# Mutating a minibinder against the acetylase RimI

A tryptophan in a surface loop was the most distinctive residue of the site studied on RimI, the bacterial ribosomal protein S18 acetylase. Its broad indole ring lay beside a tyrosine, in a site that also took in charged helical residues and several strands. The binder was a helical protein of 90 residues.

Target sequence: MEIDVRRFREEDLPAVHRLILRALREVNARDYPPARIEEMAAGLGPDTLRERARQGHSYVACLGGQPVGCGTVAPYWGSVRESILLTVFISPEAQGRGVGRAIVRALEGDGYFLRAQRVEVPASLTAWPFYQKMGYRFKGGAMQVDEGGCVRMEKFPPQGRGERE

Starting binder sequence: SEEKKKEAKEAMEKFAEELAKVFKEKKIDKDDHKDKEEAEKLVRKFGKKYFKNGLNSDDILNALKELIKERGNKELEVVANIALQSLPFF

All structures and outcomes here were computed rather than measured, so every statement about binding is a prediction.

In the starting model, binder residues K30, K36, A39, E40, I82 and Q85 surrounded that tryptophan, target W77. The binder's third helix lay along target residues A42 to E51, and its tail reached target G148 and C150. Each trial mutated the reference, meaning the best design up to that point, and was compared with it.

## Trial 1: L to F at position 84

Changing L to F at position 84, in the fourth helix, was predicted to be harmless. The leucine had rested against target E51 and R52, with a backbone hydrogen bond to R52. The phenylalanine lost that bond and lay against target T48, E51 and Q55 instead. The larger ring apparently traded one set of contacts for a comparable one, and the starting design remained the reference.

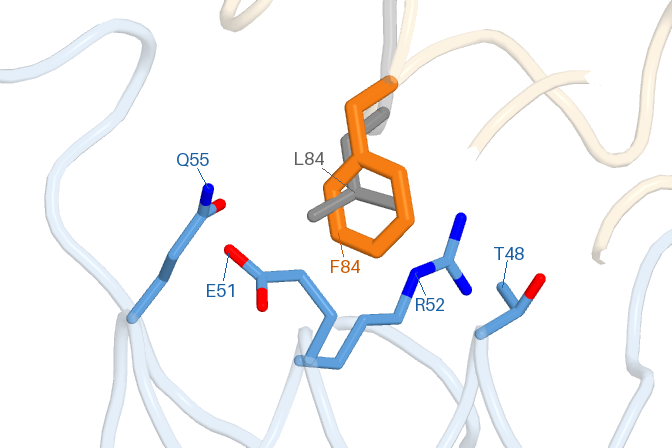
L to F at position 84 beside target T48, E51, R52 and Q55, with the old side chain gray, the new one orange and target residues blue. Throughout, dashed lines are the polar contacts of just the one model drawn; the text goes by what most predictions agree on, which may be fewer bonds.

## Trial 2: N to L at positions 53 and 62

Mutating N to L at both positions 53 and 62 was computed to be neutral. Loop position 53 had no lasting contact with RimI in either form. In the third helix, binder N62 had formed a hydrogen bond to target D47, which leucine could not do. New contacts elsewhere, including binder F51 with target A42, may have offset that loss. Neither mutation was kept.

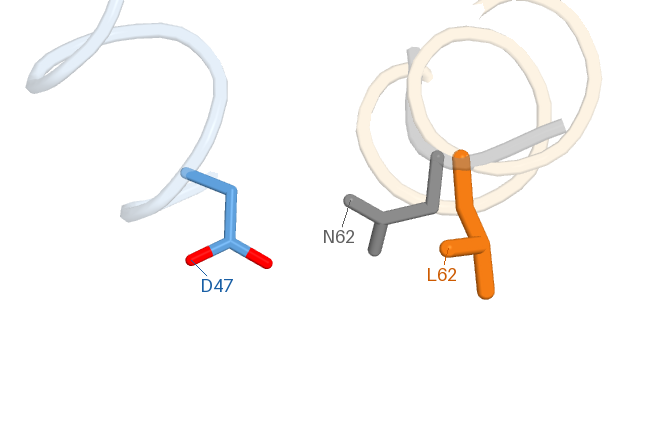
N to L at position 62, with target D47.

## Trial 3: H to R at position 33

The predicted effect of H to R at position 33, in the second helix, was negligible. The histidine had formed a hydrogen bond to target R118 and touched target K139. Arginine made a salt bridge with target E154 but also brought its positive charge against R118. Attraction and repulsion may have roughly cancelled, and the reference was unchanged.

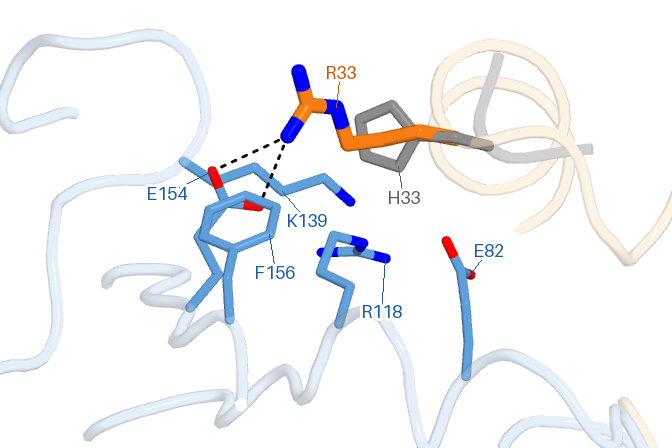
H to R at position 33 among target E82, R118, K139, E154 and F156.

## Trial 4: D to N at position 31

Replacing D with N at loop position 31 was predicted to leave binding essentially unaltered. The aspartate's hydrogen bond to target S79 gave way to a glancing contact from the uncharged amide. This suggested that the bond contributed little, as is common where water competes for polar groups. The mutation was not retained.

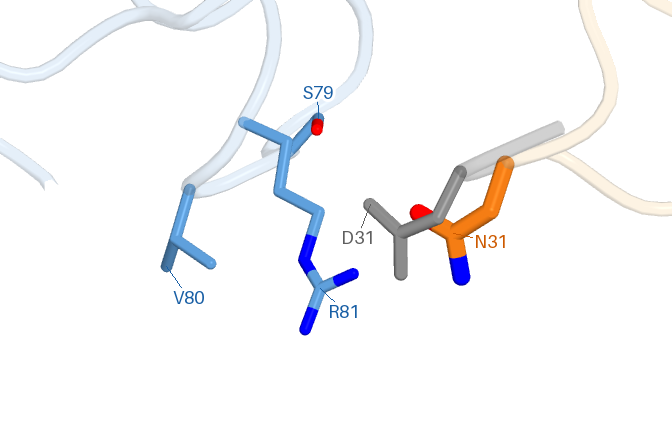
D to N at position 31 near target S79, V80 and R81.

## Trial 5: L to F at position 61

The mutation of L to F at position 61, in the third helix, was predicted to be harmful. Leucine had fitted against target D47 and E51, whereas phenylalanine contacted T48, and the nearby salt bridge between binder K65 and target E51 disappeared. The rigid ring probably suited this space less well than a branched aliphatic side chain, so leucine stayed.

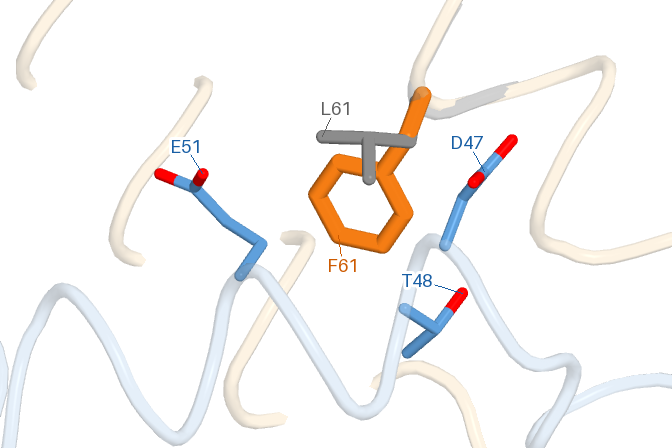
L to F at position 61, with target D47, T48 and E51.

## Trial 6: H to R at position 33 and S to N at position 86

Together, H to R at position 33 and S to N at position 86 were predicted to stabilize the complex. Binder R33 again paired with target E154 while lying near R118. In the fourth helix, S86 had made no persistent contact, but the longer asparagine reached target R152 with a hydrogen bond. Binder E40 also gained a salt bridge with target K139, and target Y76 exchanged its contacts with binder K36 for packing with E40 and I82.

Because the arginine alone had been neutral in trial 3, the comparison pointed to the asparagine as the source of the gain, at least alongside R33. Both mutations entered the new reference.

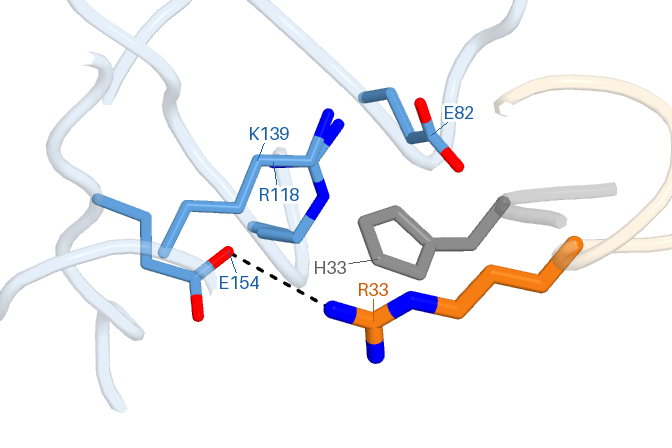
H to R at position 33, shown with target E82, R118, K139 and E154.

## Trial 7: N to L at position 56 and S to K at position 57

A variant with N to L at position 56 and S to K at position 57 was predicted to bind far worse. Binder N56, in a loop, had touched target A42, and leucine did not. Binder S57, at the start of the third helix, had formed hydrogen bonds with the backbone of target A42, G43 and G45 and with T48. Lysine merely leaned against A42 and G43.

A small hydroxyl side chain can approach exposed backbone closely, and losing that network was a plausible cause, although the mutations were not tested separately. Both were discarded.

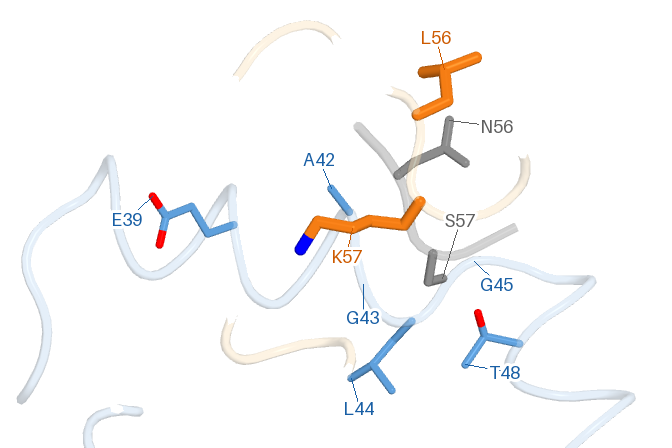
S to K at position 57 and N to L at position 56, with target E39, A42, G43, L44, G45 and T48.

## Trial 8: D to L at position 59

Exchanging D for L at position 59, in the third helix, was computed to make no appreciable difference. Neither side chain engaged RimI consistently, so the added hydrophobic surface presumably had nothing on the target to cover. The reference kept its aspartate.

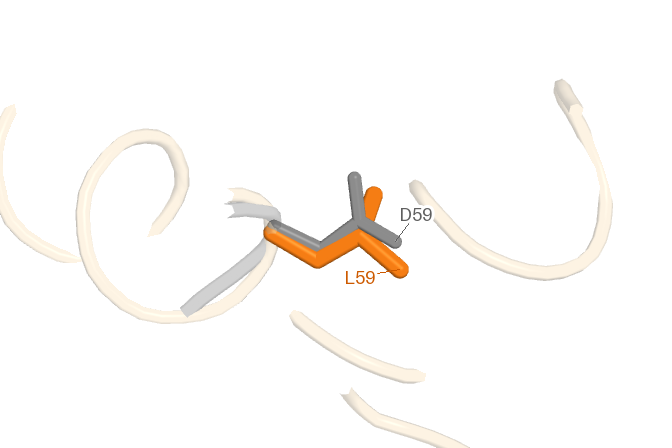
D to L at position 59, with no target residue near enough to be drawn.

## Trial 9: K to L at position 41 and R to Y at position 44

The combination of K to L at position 41 and R to Y at position 44, both in the second helix, was computed to be strongly unfavorable. Binder K41 had stood clear of the target, and leucine only grazed target E147. Binder R44 had formed salt bridges with target D146 and E147, though close to the positive R152. Tyrosine gave these up, lying against E147 and G148 with a hydrogen bond to the E147 backbone.

More distant contacts vanished too, including binder I82 with target Y76 and binder P88 with target M40, which suggested a wider shift. The loss could not be assigned to either mutation, and neither was kept.

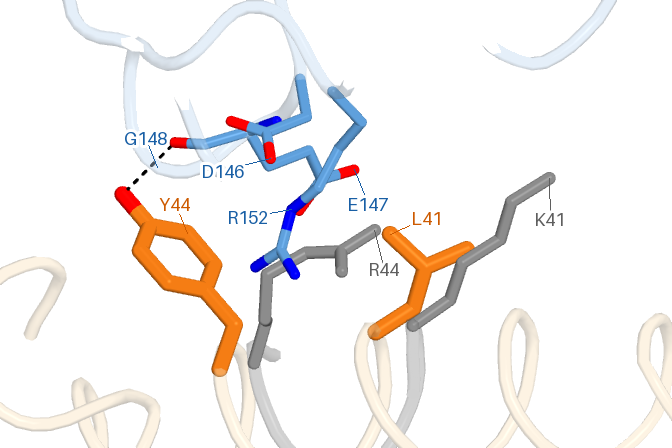
R to Y at position 44 and K to L at position 41, with target D146, E147, G148 and R152.

## Trial 10: Q to L at position 85

Substituting L for Q at position 85, in the fourth helix, was predicted to destabilize the complex. Glutamine had formed a hydrogen bond to the backbone of target P75 while touching target Y76 and L86. Leucine only brushed its surroundings, and binder I82, P88 and F89 also lost contacts. A shorter side chain without a polar tip seemed unable to engage this pocket, and the mutation was dropped.

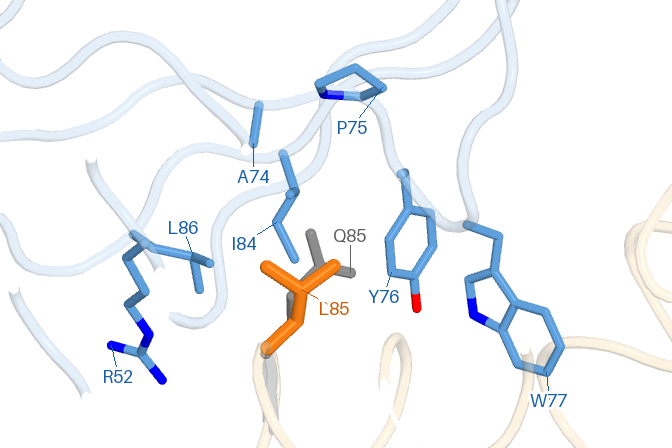
Q to L at position 85 among target R52, A74, P75, Y76, W77, I84 and L86.

## Trial 11: R to F at position 44

On its own, R to F at position 44 was predicted to be helpful. The salt bridges to target D146 and E147 were lost, but so was the repulsion from target R152, against which the new ring settled. An aromatic face can interact favorably with arginine, which may explain the gain. Binder Q85 also acquired a backbone hydrogen bond to target R52 as binder L87 lost one, and binder F89 exchanged target S124 for P122.

The tyrosine of trial 9 had not made this contact with R152, perhaps because of its hydroxyl or the accompanying leucine. The phenylalanine variant became the reference.

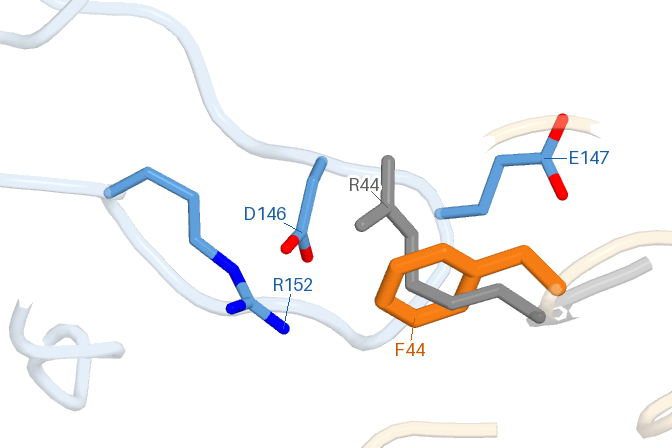
R to F at position 44 beside target D146, E147 and R152.

## Trial 12: Q to Y at position 85

With Q to Y at position 85, the predicted effect was positive. Tyrosine preserved the backbone hydrogen bond to target R52 and replaced glutamine's bond to target P75 with one to target Q55. Its ring contacted target Q55, Y76 and I84 as well as L86, and binder P88 gained contact with target G43. Unlike leucine, tyrosine offered both reach and a polar tip, which probably suited this partly hydrophobic pocket. It was carried forward into the new reference.

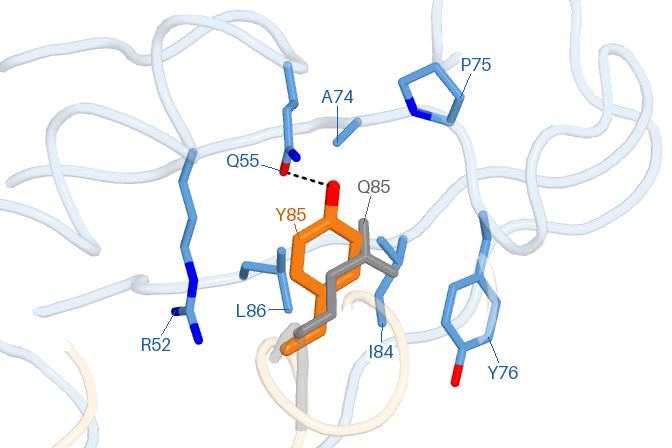
Q to Y at position 85 among target R52, Q55, A74, P75, Y76, I84 and L86.

## Trial 13: L to D at position 84 and F to L at position 89

Introducing L to D at position 84 and F to L at position 89 was predicted to be very harmful. In the reference, binder L84 made a backbone hydrogen bond to target R52, and F89 in the tail nestled against target M40, P122, S124 and C150. The variant could not be placed reliably on RimI, so its contacts were unknown. A new charge at the interface or the loss of the ring could each have been responsible. The reference stood.

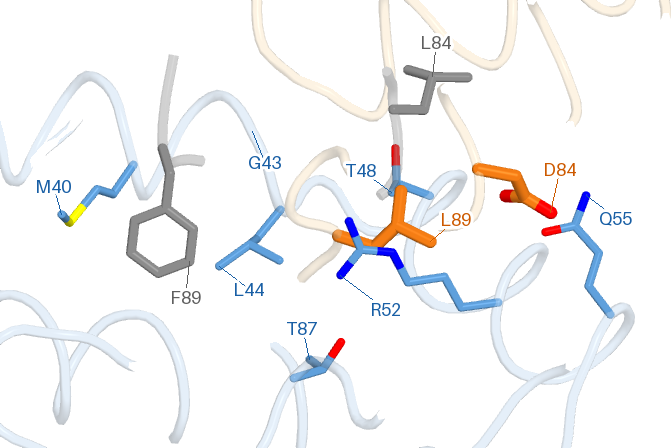
F to L at position 89 and L to D at position 84, overlaid on the earlier design's pose, with target M40, G43, L44, T48, R52, Q55 and T87.

## Trial 14: P to M at position 88

The change from P to M at position 88, in the tail, had a strongly negative predicted effect. Proline had fitted against target M40, G43 and L44, with a backbone hydrogen bond to target R36. Methionine retained only G43. Further away, binder F44 moved from target R152 toward E147 and G148, and binder K48 lost its salt bridge with E147. Proline's rigidity may have held the tail in a shape that supported the wider interface, and it was retained.

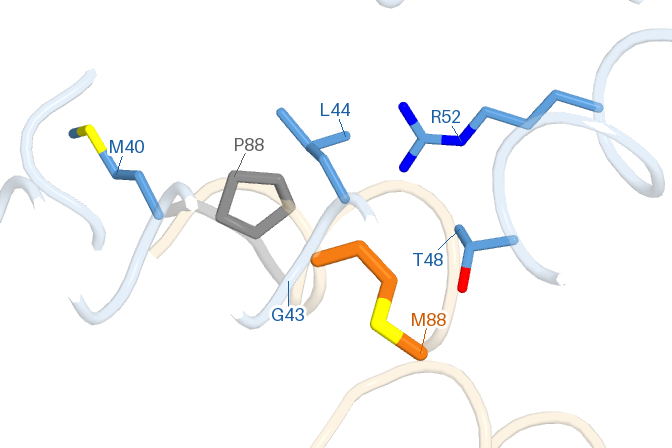
P to M at position 88, with target M40, G43, L44, T48 and R52.

## Trial 15: F to E at position 44

Mutating F to E at position 44 was computed to be highly unfavorable. The ring's contact with target R152 was lost, and the glutamate formed no salt bridge in its place. It lay near the acidic target residues D146 and E147, where a hydrogen bond to the E147 backbone probably could not offset the repulsion. Phenylalanine stayed.

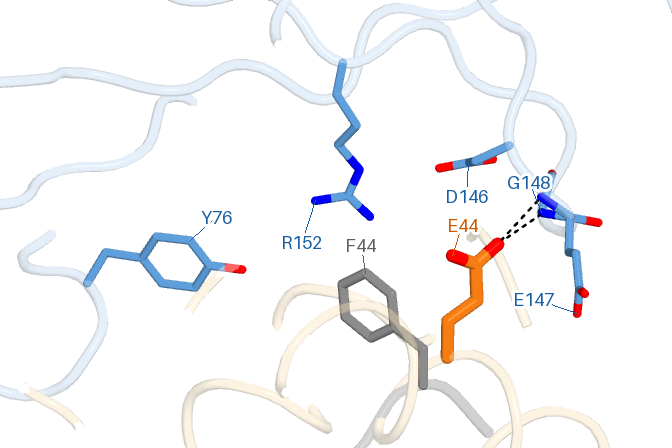
F to E at position 44, with target Y76, D146, E147, G148 and R152.

## The resulting design

The best design was the variant from trial 12, carrying H to R at position 33, R to F at position 44, Q to Y at position 85 and S to N at position 86. It was predicted to bind far better than the start, and its interface was modelled with confidence, although R33 made no steady contact there.

Final binder sequence: SEEKKKEAKEAMEKFAEELAKVFKEKKIDKDDRKDKEEAEKLVFKFGKKYFKNGLNSDDILNALKELIKERGNKELEVVANIALYNLPFF

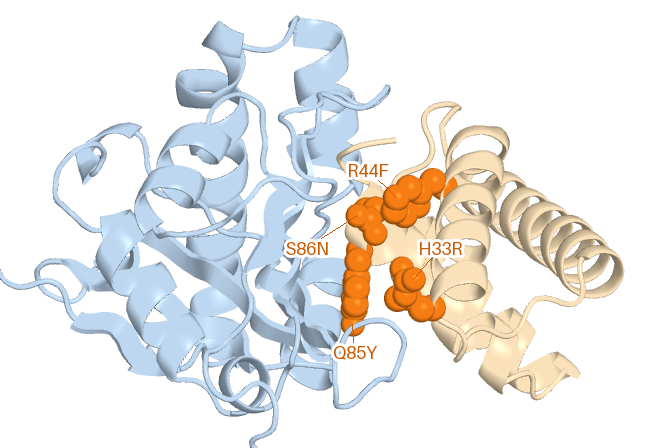
The whole final complex, with the target pale blue, the binder pale orange and side chains that differ from the start as orange spheres.

## What RimI wanted from a binder

The predictions favored a phenylalanine at binder position 44 against target R152, an asparagine at 86 bonding to target R152 and Y76, and a large aromatic with a polar tip at 85, between target Q55, Y76, I84 and L86. They also favored keeping leucine at 61 and proline at 88. Paired mutations suggested, less firmly, a small hydrogen-bonding residue at 57 and an aromatic at 89. The enclosure of target W77 and the hydrogen bonds of binder D58 persisted but were not tested directly.

The predictions disfavored an acidic residue at 44, an aromatic ring at 61, leucine at 85 and methionine at 88, as well as the paired mutations at 56 and 57, at 41 and 44, and at 84 and 89. Hydrophobic residues placed out of the target's reach brought no computed benefit. Overall, the models favored side chains that matched both the shape and the polarity of their patch while leaving neighboring contacts largely intact.